The target is the alanine racemase N-terminal domain-containing protein from Limosilactobacillus reuteri.

Target sequence: MDKKHGELPADINWYMIGHLQRNKVKYIANYVTMIQSVDSLKLMNTIEKEGKKHDRIIPILIEVNVGEEESKFGVKPTLQDCMELAEASLQLPHVKLRGLMTSAPYYDDPEKTRPIFRRLRELRDKMNKQNDQLKLDVLSMGMTHDYEIAVEEGSTCVRVGTAIFCPRDYSNRQY

Starting nanobody, numbered sequentially along the chain: DVQLQASGGGSVQAGGSLRLSCVASQNLFTINFFGWYRQVPGSQRERVALIFVALAGAAGSVEGRFTISRDNAKNSIYLQMNNLKPEDSAVYYCRAFKGPEYWGQGTQVTVSS

The two are predicted to dock like this:
Amino acid sequence: MDKKHGELPADINWYMIGHLQRNKVKYIANYVTMIQSVDSLKLMNTIEKEGKKHDRIIPILIEVNVGEEESKFGVKPTLQDCMELAEASLQLPHVKLRGLMTSAPYYDDPEKTRPIFRRLRELRDKMNKQNDQLKLDVLSMGMTHDYEIAVEEGSTCVRVGTAIFCPRDYSNRQY
Amino acid sequence: DVQLQASGGGSVQAGGSLRLSCVASQNLFTINFFGWYRQVPGSQRERVALIFVALAGAAGSVEGRFTISRDNAKNSIYLQMNNLKPEDSAVYYCRAFKGPEYWGQGTQVTVSS
């Protein structure tokens, strides 16, 4: 993705959903549409630094480990832990927090993902209520097996197959 | 507010077809999600089909017989129902989600054997 950016049409949106190591931020900072995997202040500060270098405000999502699986990335699914990162983002002029992201475990019955997606939406809503400067409008949740349930619970961005389906205005600079 | 008006229900023999319509009061581009749901008395509403952005699909329970589509120029969402069975008899509701959710008033589909 990052190695071939200059060879691609300018209207392609680049979403970073997977785990992002801090030393890799510099390779995508100039063109990434949104980084959805932010789960630490250290990563957020690195994104700020690279955004400043490129005179860009980089949209981000906080990744939340709603299932609380020990081997998964993401912050704990508590209002306190999420608000800590969210309020830190308000002090970073080259970062714009747009919302939250989670990945649900695979279940044979995808209805079992519904409480996970509901919890993420409710968490986003509580954060907005606690600090009205946040105005979080993105929920990135749902994959091929469970996206229908995710959209019913309020998802605004899903991954089906190798494609990412989000509203076009996520690249819009309405900050 | 989004207002949804569902229509196109009626009575049909098993094996027949119906096309349901849902007209929205606002431009469809401002709405993230549309769905068709059905409800038999005494049961919860069941998702039948949905559109999210460019992604469209129908539930496995309808066995590929139903297709959801949209016409942005007419602010309308459709459900084409083919090879109807008596167990498809229900009230069908359209749903839109634009942050708050909105429901149509429902349209009755009755399939006789």
């Amino acid at each position: 993705m990052d190695k071939k950016h200059g060879e691609l049409p300018a209207d392609i949106n680049w979403y970073m959903i997977g785990h992002l190591q801090r030393n890799k931020v510099k390779y995508i900072a100039n063109y990434v549409t949104m980084i959805q995997s932010v789960d630490s202040l250290k990563l957020m500060n690195t994104i700020e630094k690279e955004g400043k270098k490129h005179d860009r405000i980089i949209p981000i999502l906080i990744e939340v480990n709603v299932g609380e699986e020990e081997s998964k990335f993401g912050v704990k699914p508590t209002l306190q832990d999420c608000m800590e990162l969210a309020e830190a983002s308000l002090q970073l002029p080259h970062v714009k927090l747009r919302g939250l992201m989670t990945s649900a475990p695979y279940y044979d019955d995808p209805e079992k993902t519904r409480p996970i997606f509901r919890r993420l939406r409710e968490l986003r809503d509580k954060m907005n209520k606690q600090n009205d400067q946040l105005k979080l409008d993105v929920l990135s949740m749902g994959m091929t097996h469970d996206y229908e349930i995710a959209v019913e619970e309020g998802s605004t961005c899903v991954r089906v197959g190798t494609a990412i389906f989000c509203p076009r205005d996520y690249s819009n600079r309405q900050y | 507010d989004v207002q949804l008006q569902a229509s196109g229900g009626g009575s049909v023999q098993a094996g027949g077809s119906l096309r349901l319509s849902c007209v929205a009061s606002q431009n469809l581009f401002t709405i993230n999600f549309f769905g068709w749901y059905r409800q038999v008395p005494g049961s919860q509403r069941e998702r039948v089909a949905l559109i999210f952005v460019a992604l469209a699909g129908a539930a496995g329970s309808v066995e590929g017989r139903f297709t959801i589509s949209r016409d942005n120029a007419k602010n309308s969402i459709y459900l084409q129902m083919n090879n109807l069975k008596p167990e498809d008899s229900a009230v069908y509701y359209c749903r839109a989600f634009k942050g708050p959710e909105y429901w149509g008033q429902g349209t009755q589909v009755t399939v006789s054997s």

Every structure and outcome below is a computed prediction, not a laboratory measurement.

## Round 1: L55I

Q: The binder's L55, in CDR2, packs against the target's Y147, V160 and F165. If L55I were made, would the predicted binding be stronger or weaker?

A: Neither; the prediction is comparable, so the starting sequence remains the working design. Isoleucine reaches the same target residues, and the binder's V53 gains contact with F165. This hydrophobic patch appears to accept either branching pattern.

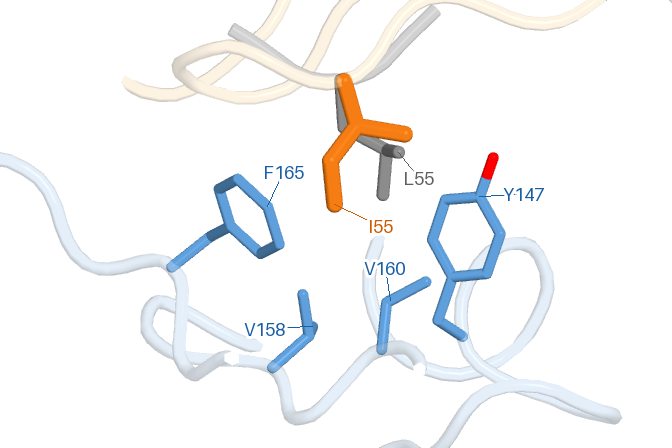
L55I beside the target's Y147, V158, V160 and F165, with the old side chain gray, the new one orange and target residues blue. The close-ups each come from a single predicted structure, whose polar contacts are dashed; only those that persist from model to model count as bonds in the text.

## Round 2: F52W

Q: The binder's F52, also in CDR2, lies against the target's V151, T156, V158 and F165. Suppose F52W is introduced: what happens to binding?

A: Predicted binding decreases, and the substitution is dropped. The variant has no reliable pose from which to read contacts. Tryptophan's double ring may be too large for the space that phenylalanine occupies between the target's helix and strands.

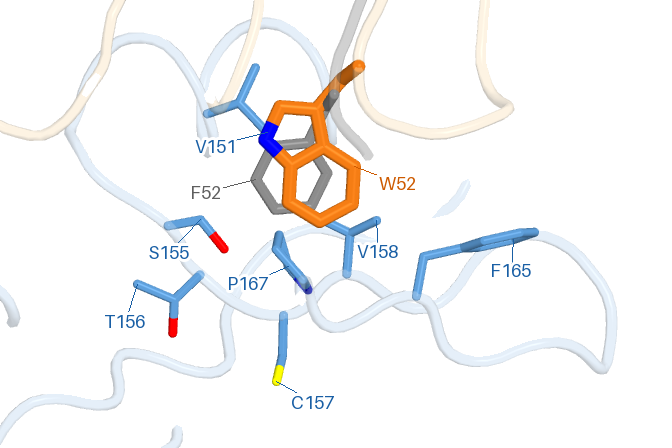
F52W with the target's V151, T156, V158, F165 and nearby residues.

## Round 3: L55V

Q: What would you expect L55V to do to binding, given the binder leucine's contacts with the target's Y147, V160 and F165?

A: Probably nothing: the prediction is about level, and leucine stays. Valine keeps those contacts despite being a carbon smaller, while the binder's V53 now meets the target's P167. Leucine's full length does not seem necessary.

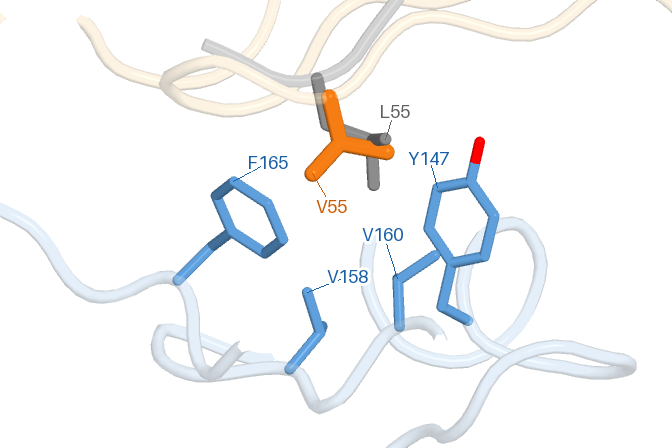
L55V with the target's Y147, V158, V160 and F165.

## Round 4: A54L

Q: The binder's A54, in CDR2, rests on the target's F165. Should A54L be considered a gain-of-binding variant?

A: No, it is predicted to lose binding, so alanine is retained. The complex cannot be placed with confidence. The loop probably lies so close to F165 that a methyl group fits where leucine would push the surfaces apart.

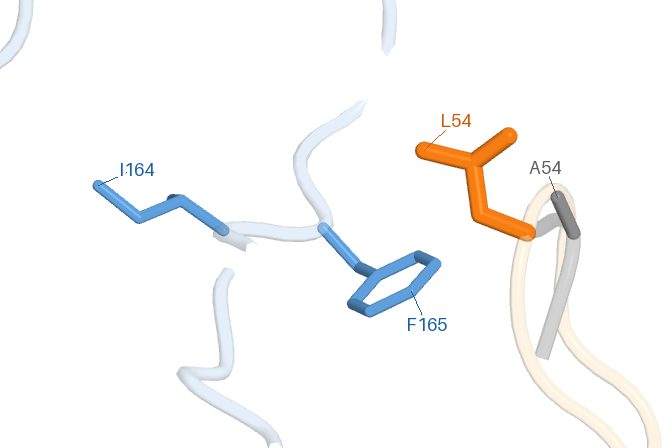
A54L laid onto the earlier design's pose, near the target's I164 and F165.

## Round 5: L55Q

Q: L55Q puts a polar amide where the binder's leucine meets the target's Y147, V160 and F165. Would the result be a stronger or weaker binder?

A: Neither, by prediction, and the working design is unchanged. Glutamine makes no lasting contact, and the pose shifts. The binder's F33 gains the target's T156, and its F97 moves from the target's G154 to V151. These contacts may compensate, which suggests that packing at position 55 is dispensable.

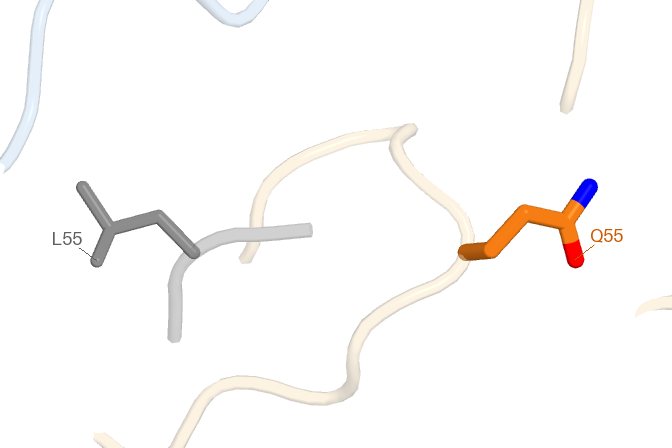
L55Q with the old binder laid onto the new pose and no target residue close enough to be drawn.

## Round 6: F52K

Q: F52K replaces the binder ring that contacts the target's V151, T156, V158 and F165 with lysine. What happens to binding?

A: Predicted binding falls sharply, and phenylalanine stays. No dependable pose emerges. The likely cost is twofold: the ring's packing is lost, and a positive charge enters a largely nonpolar site that offers little in exchange for the water it must shed.

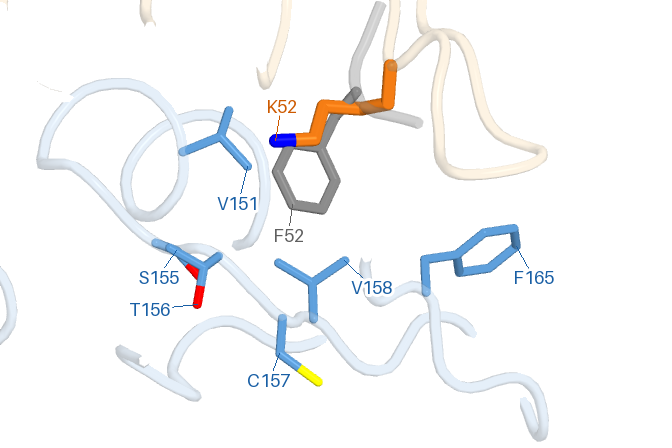
F52K laid onto the earlier design's pose, among target residues including V151, T156, V158 and F165.

## Round 7: F52M

Q: What would you expect from F52M, which offers the target's V151, T156, V158 and F165 a methionine in place of the binder's phenylalanine?

A: Probably no change: computed binding is similar, and the substitution is not adopted. The pose shifts so that methionine packs against Y147, V160 and F165, while the binder's F97 trades the target's G154 for V151. A flexible, nonpolar side chain can apparently find another fit, so an aromatic ring is not essential.

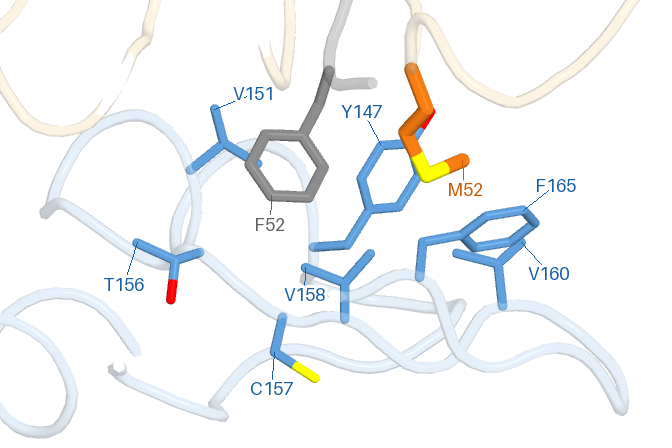
F52M with the target's Y147, V151, T156, V158, V160 and F165.

## Round 8: V53A

Q: The binder's V53, in CDR2, only grazes the target's C166. Should V53A count as a gain-of-binding variant?

A: Yes, it gains predicted binding, and V53A enters the working design. Both A53 and the neighbouring F52 now pack against the target's P167. Elsewhere, the binder's Y37 loses its packing with the target's E152, and its R47 with E148. Trimming the valine plausibly lets CDR2 settle closer to the proline, outweighing those losses.

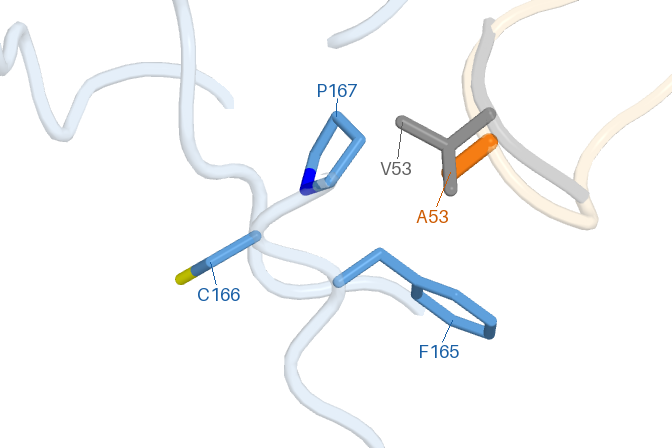
V53A with the target's F165, C166 and P167.

## Round 9: F29L

Q: The binder's F29, in CDR1, brushes the target's R168 and Y170. If F29L were added to the working design, would binding be stronger or weaker?

A: Neither; it is predicted to be much as before, and F29 stays. Leucine has no persistent target contact, although the binder's R47 regains its packing with the target's E148. The ring's marginal contacts seem to contribute little.

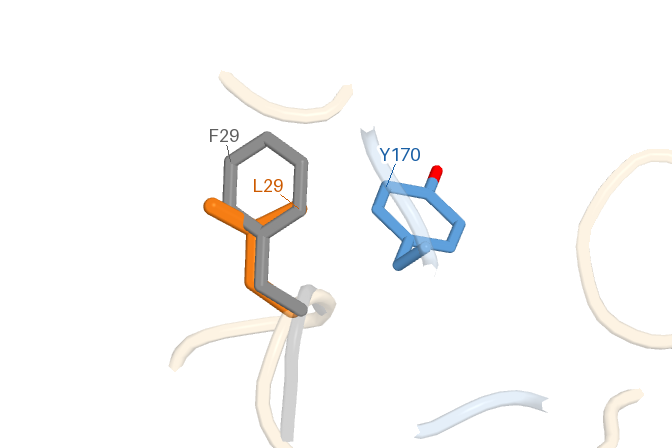
F29L near the target's Y170.

## Round 10: L55F

Q: Suppose L55F brings an aromatic ring to the spot where the binder's leucine touches the target's Y147, V160 and F165. What happens to binding?

A: Modelled binding decreases, so leucine is kept. The variant's pose is uncertain. Since isoleucine, valine and even glutamine are tolerated in earlier rounds, the trouble is probably the size and rigidity of the ring.

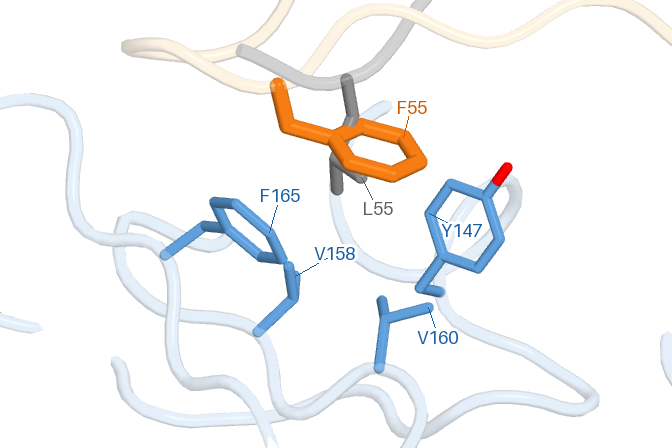
L55F with the target's Y147, V158, V160 and F165.

## Round 11: L50R

Q: The binder's L50, at the start of CDR2, packs against E148 on a target helix. What would you expect L50R to do?

A: Probably weaken binding, and the predicted loss is large; the substitution is discarded. No trustworthy pose is found. Arginine could in principle pair with the glutamate, but it may be too long for this spot, and its charge would lie near the binder's own R47.

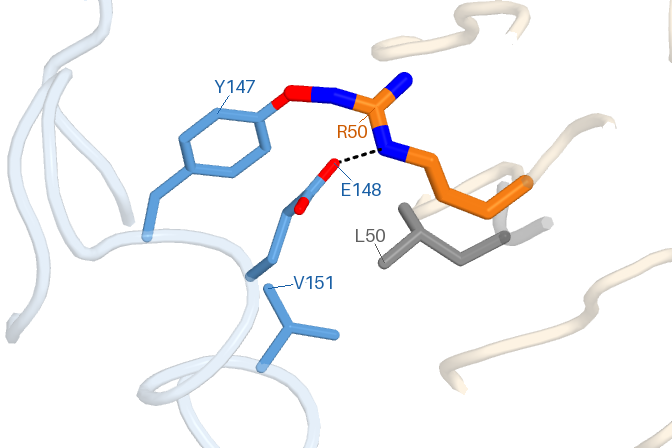
L50R with the target's Y147, E148 and V151.

## Round 12: F29I

Q: F29I puts a branched aliphatic side chain where the binder's ring lightly touches the target's R168 and Y170. Is this a gain-of-binding variant?

A: No, the predicted effect is neutral, and the working design stands. Like leucine, isoleucine holds no steady contact, and the binder's R47 again packs against the target's E148. Position 29 appears peripheral to the interface.

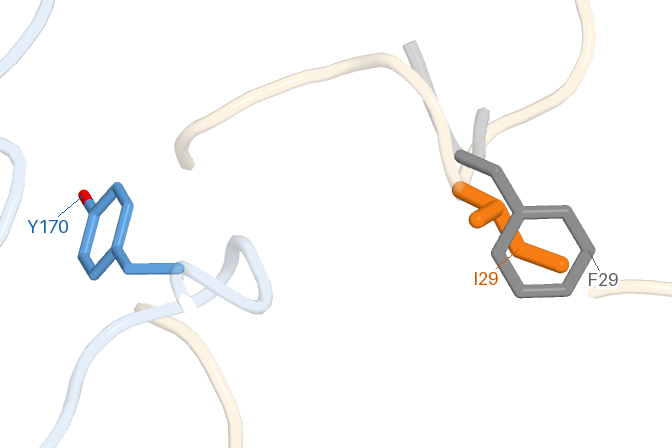
F29I near the target's Y170.

## Round 13: F33Y

Q: The binder's F33, in CDR1, sits against the target's V151. If F33Y were made, would you call the result a stronger or weaker binder?

A: Much weaker, as predicted, so F33 is retained. There is no convincing pose to inspect. Tyrosine adds only a hydroxyl, which suggests that the ring's tip is tightly enclosed, with no room or no suitable hydrogen-bond partner for a polar group.

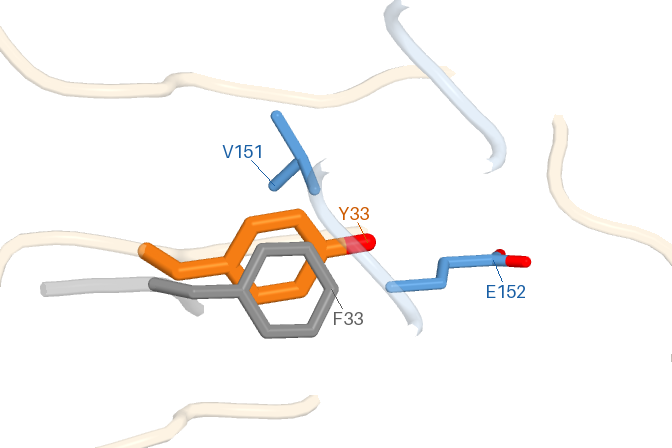
F33Y with the target's V151 and E152.

## Round 14: I31F

Q: The binder's I31, in CDR1, has no consistent contact with the target. What happens to binding when I31F is introduced?

A: Predicted binding increases, and I31F joins V53A in the working design. The new ring only skims the target's R168. Elsewhere, the binder's R95 forms a salt bridge with the target's E152, and its R47 packs against E148. The benefit may be indirect, through the way CDR1 sits, but the contacts do not clearly explain it: the R47 contact also appears in the neutral F29 variants.

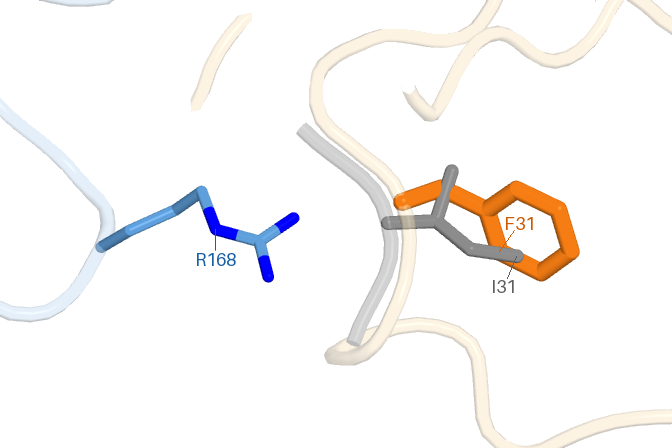
I31F near the target's R168.

## Round 15: G57S

Q: The binder's G57, in CDR2, makes only glancing contact with the target's Y147. What would you expect G57S to do to binding, if anything?

A: Probably strengthen it: the prediction improves, and G57S is carried forward with I31F/V53A. Serine packs against the target's E148 and forms a hydrogen bond with it. A small hydroxyl donor suits a glutamate, and probably adds this interaction without crowding the loop. Replacing glycine may also make the backbone less flexible.

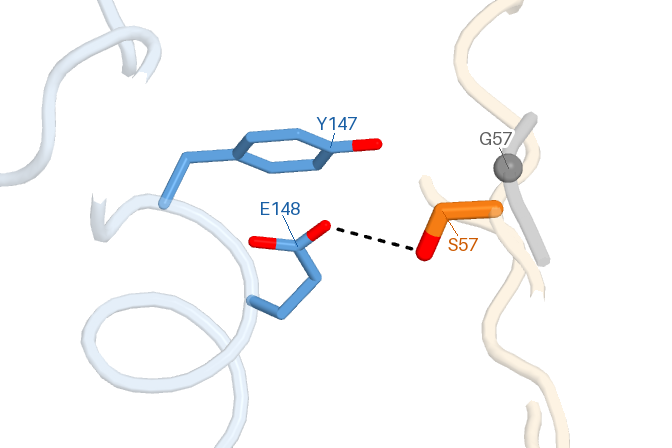
G57S with the target's Y147 and E148.

## Round 16: F29L

Q: In the working design, now I31F/V53A/G57S, the binder's F29 just reaches the target's R168. Should F29L be considered a gain-of-binding variant in this setting?

A: No, computed binding is about the same, and F29 remains. Leucine again makes no stable contact. Even with a phenylalanine nearby at position 31, the ring at 29 seems to matter little.

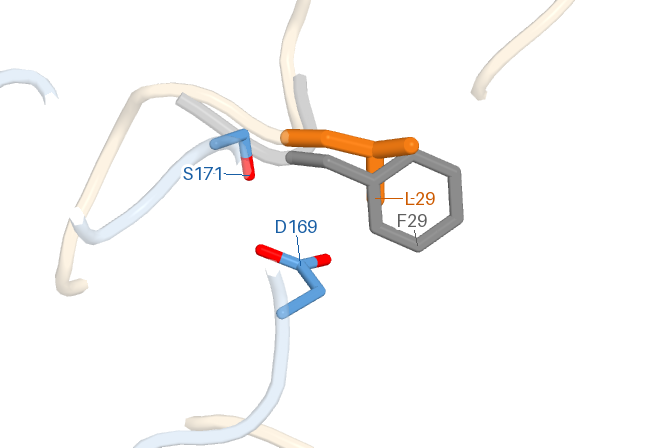
F29L near the target's D169 and S171.

## Round 17: F31Y

Q: The binder's F31 has a faint contact with the target's R168. Would F31Y make a stronger or weaker binder?

A: Neither; the prediction is comparable, and F31 is kept. Tyrosine has no regular target contact, so touching R168 is unlikely to be what makes a ring useful here. The hydroxyl can probably face solvent at this position, unlike at position 33.

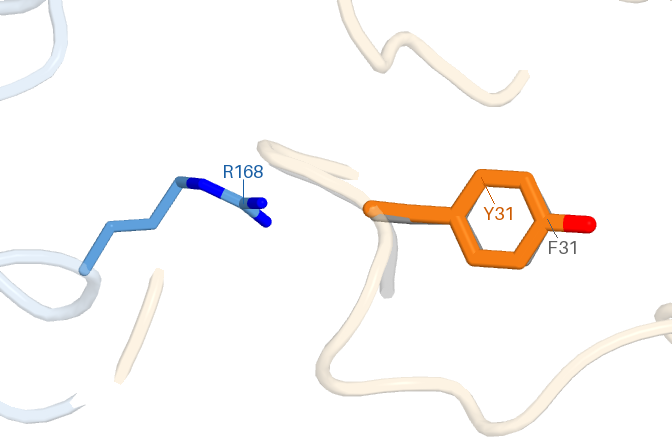
F31Y near the target's R168.

## Round 18: L50Y

Q: The binder's L50 now packs against both E148 and V151 of the target. What happens to binding with L50Y?

A: Predicted binding drops steeply, and leucine stays. The variant yields no well-defined pose. Tyrosine and arginine are both larger and more polar than leucine, so their shared result suggests a snug, nonpolar fit against the helix.

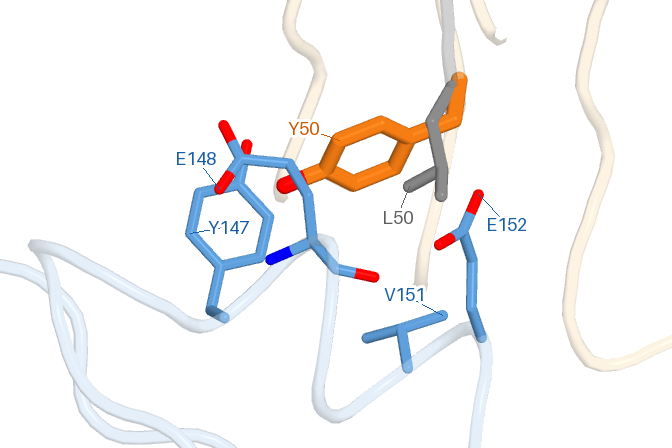
L50Y laid onto the earlier design's pose, with the target's Y147, E148, V151 and E152.

## What the predictions favor

The best design overall is I31F/V53A/G57S, which has a confidently modelled interface and is predicted to bind far better than the starting nanobody.

Final sequence: DVQLQASGGGSVQAGGSLRLSCVASQNLFTFNFFGWYRQVPGSQRERVALIFAALASAAGSVEGRFTISRDNAKNSIYLQMNNLKPEDSAVYYCRAFKGPEYWGQGTQVTVSS

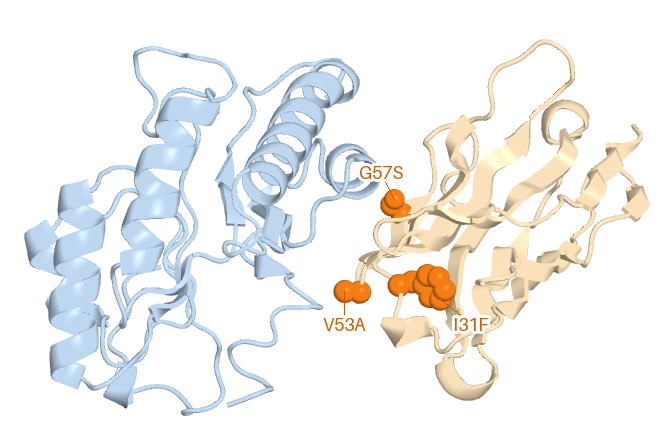
The whole final complex, with the target pale blue, the binder pale orange and the side chains that differ from the start as orange spheres.

The predictions favor closely fitted, nonpolar side chains over the target's V151 and the adjoining surface of V158, F165 and P167. Binder positions 33, 50 and 52 appear to carry this interface, with phenylalanine at 33, leucine at 50 and phenylalanine at 52, where methionine also serves in a shifted pose. Alanine is preferred at 53 and 54, next to the target's P167 and F165. Position 55 accepts leucine, isoleucine, valine or glutamine.

The target's acidic helix residues suit well-placed polar partners. The binder's S57 hydrogen-bonds to E148, while its framework residues Y37 and R47 meet E152 with a hydrogen bond and a salt bridge, although R47 also lies near the like-charged R114 of the target. In the final model, the binder's T30 and N32 add hydrogen bonds involving backbone atoms with the target's R168 and S155, and its F97 packs against G154. Of these positions, only 57 is tested by substitution. At the edge, an aromatic residue is favored at binder position 31, while 29 tolerates the nonpolar replacements tried.

The predictions disfavor extra bulk in the central contacts (L50Y, F52W, A54L and L55F), positive charge at 50 or 52, and a hydroxyl on the ring at 33.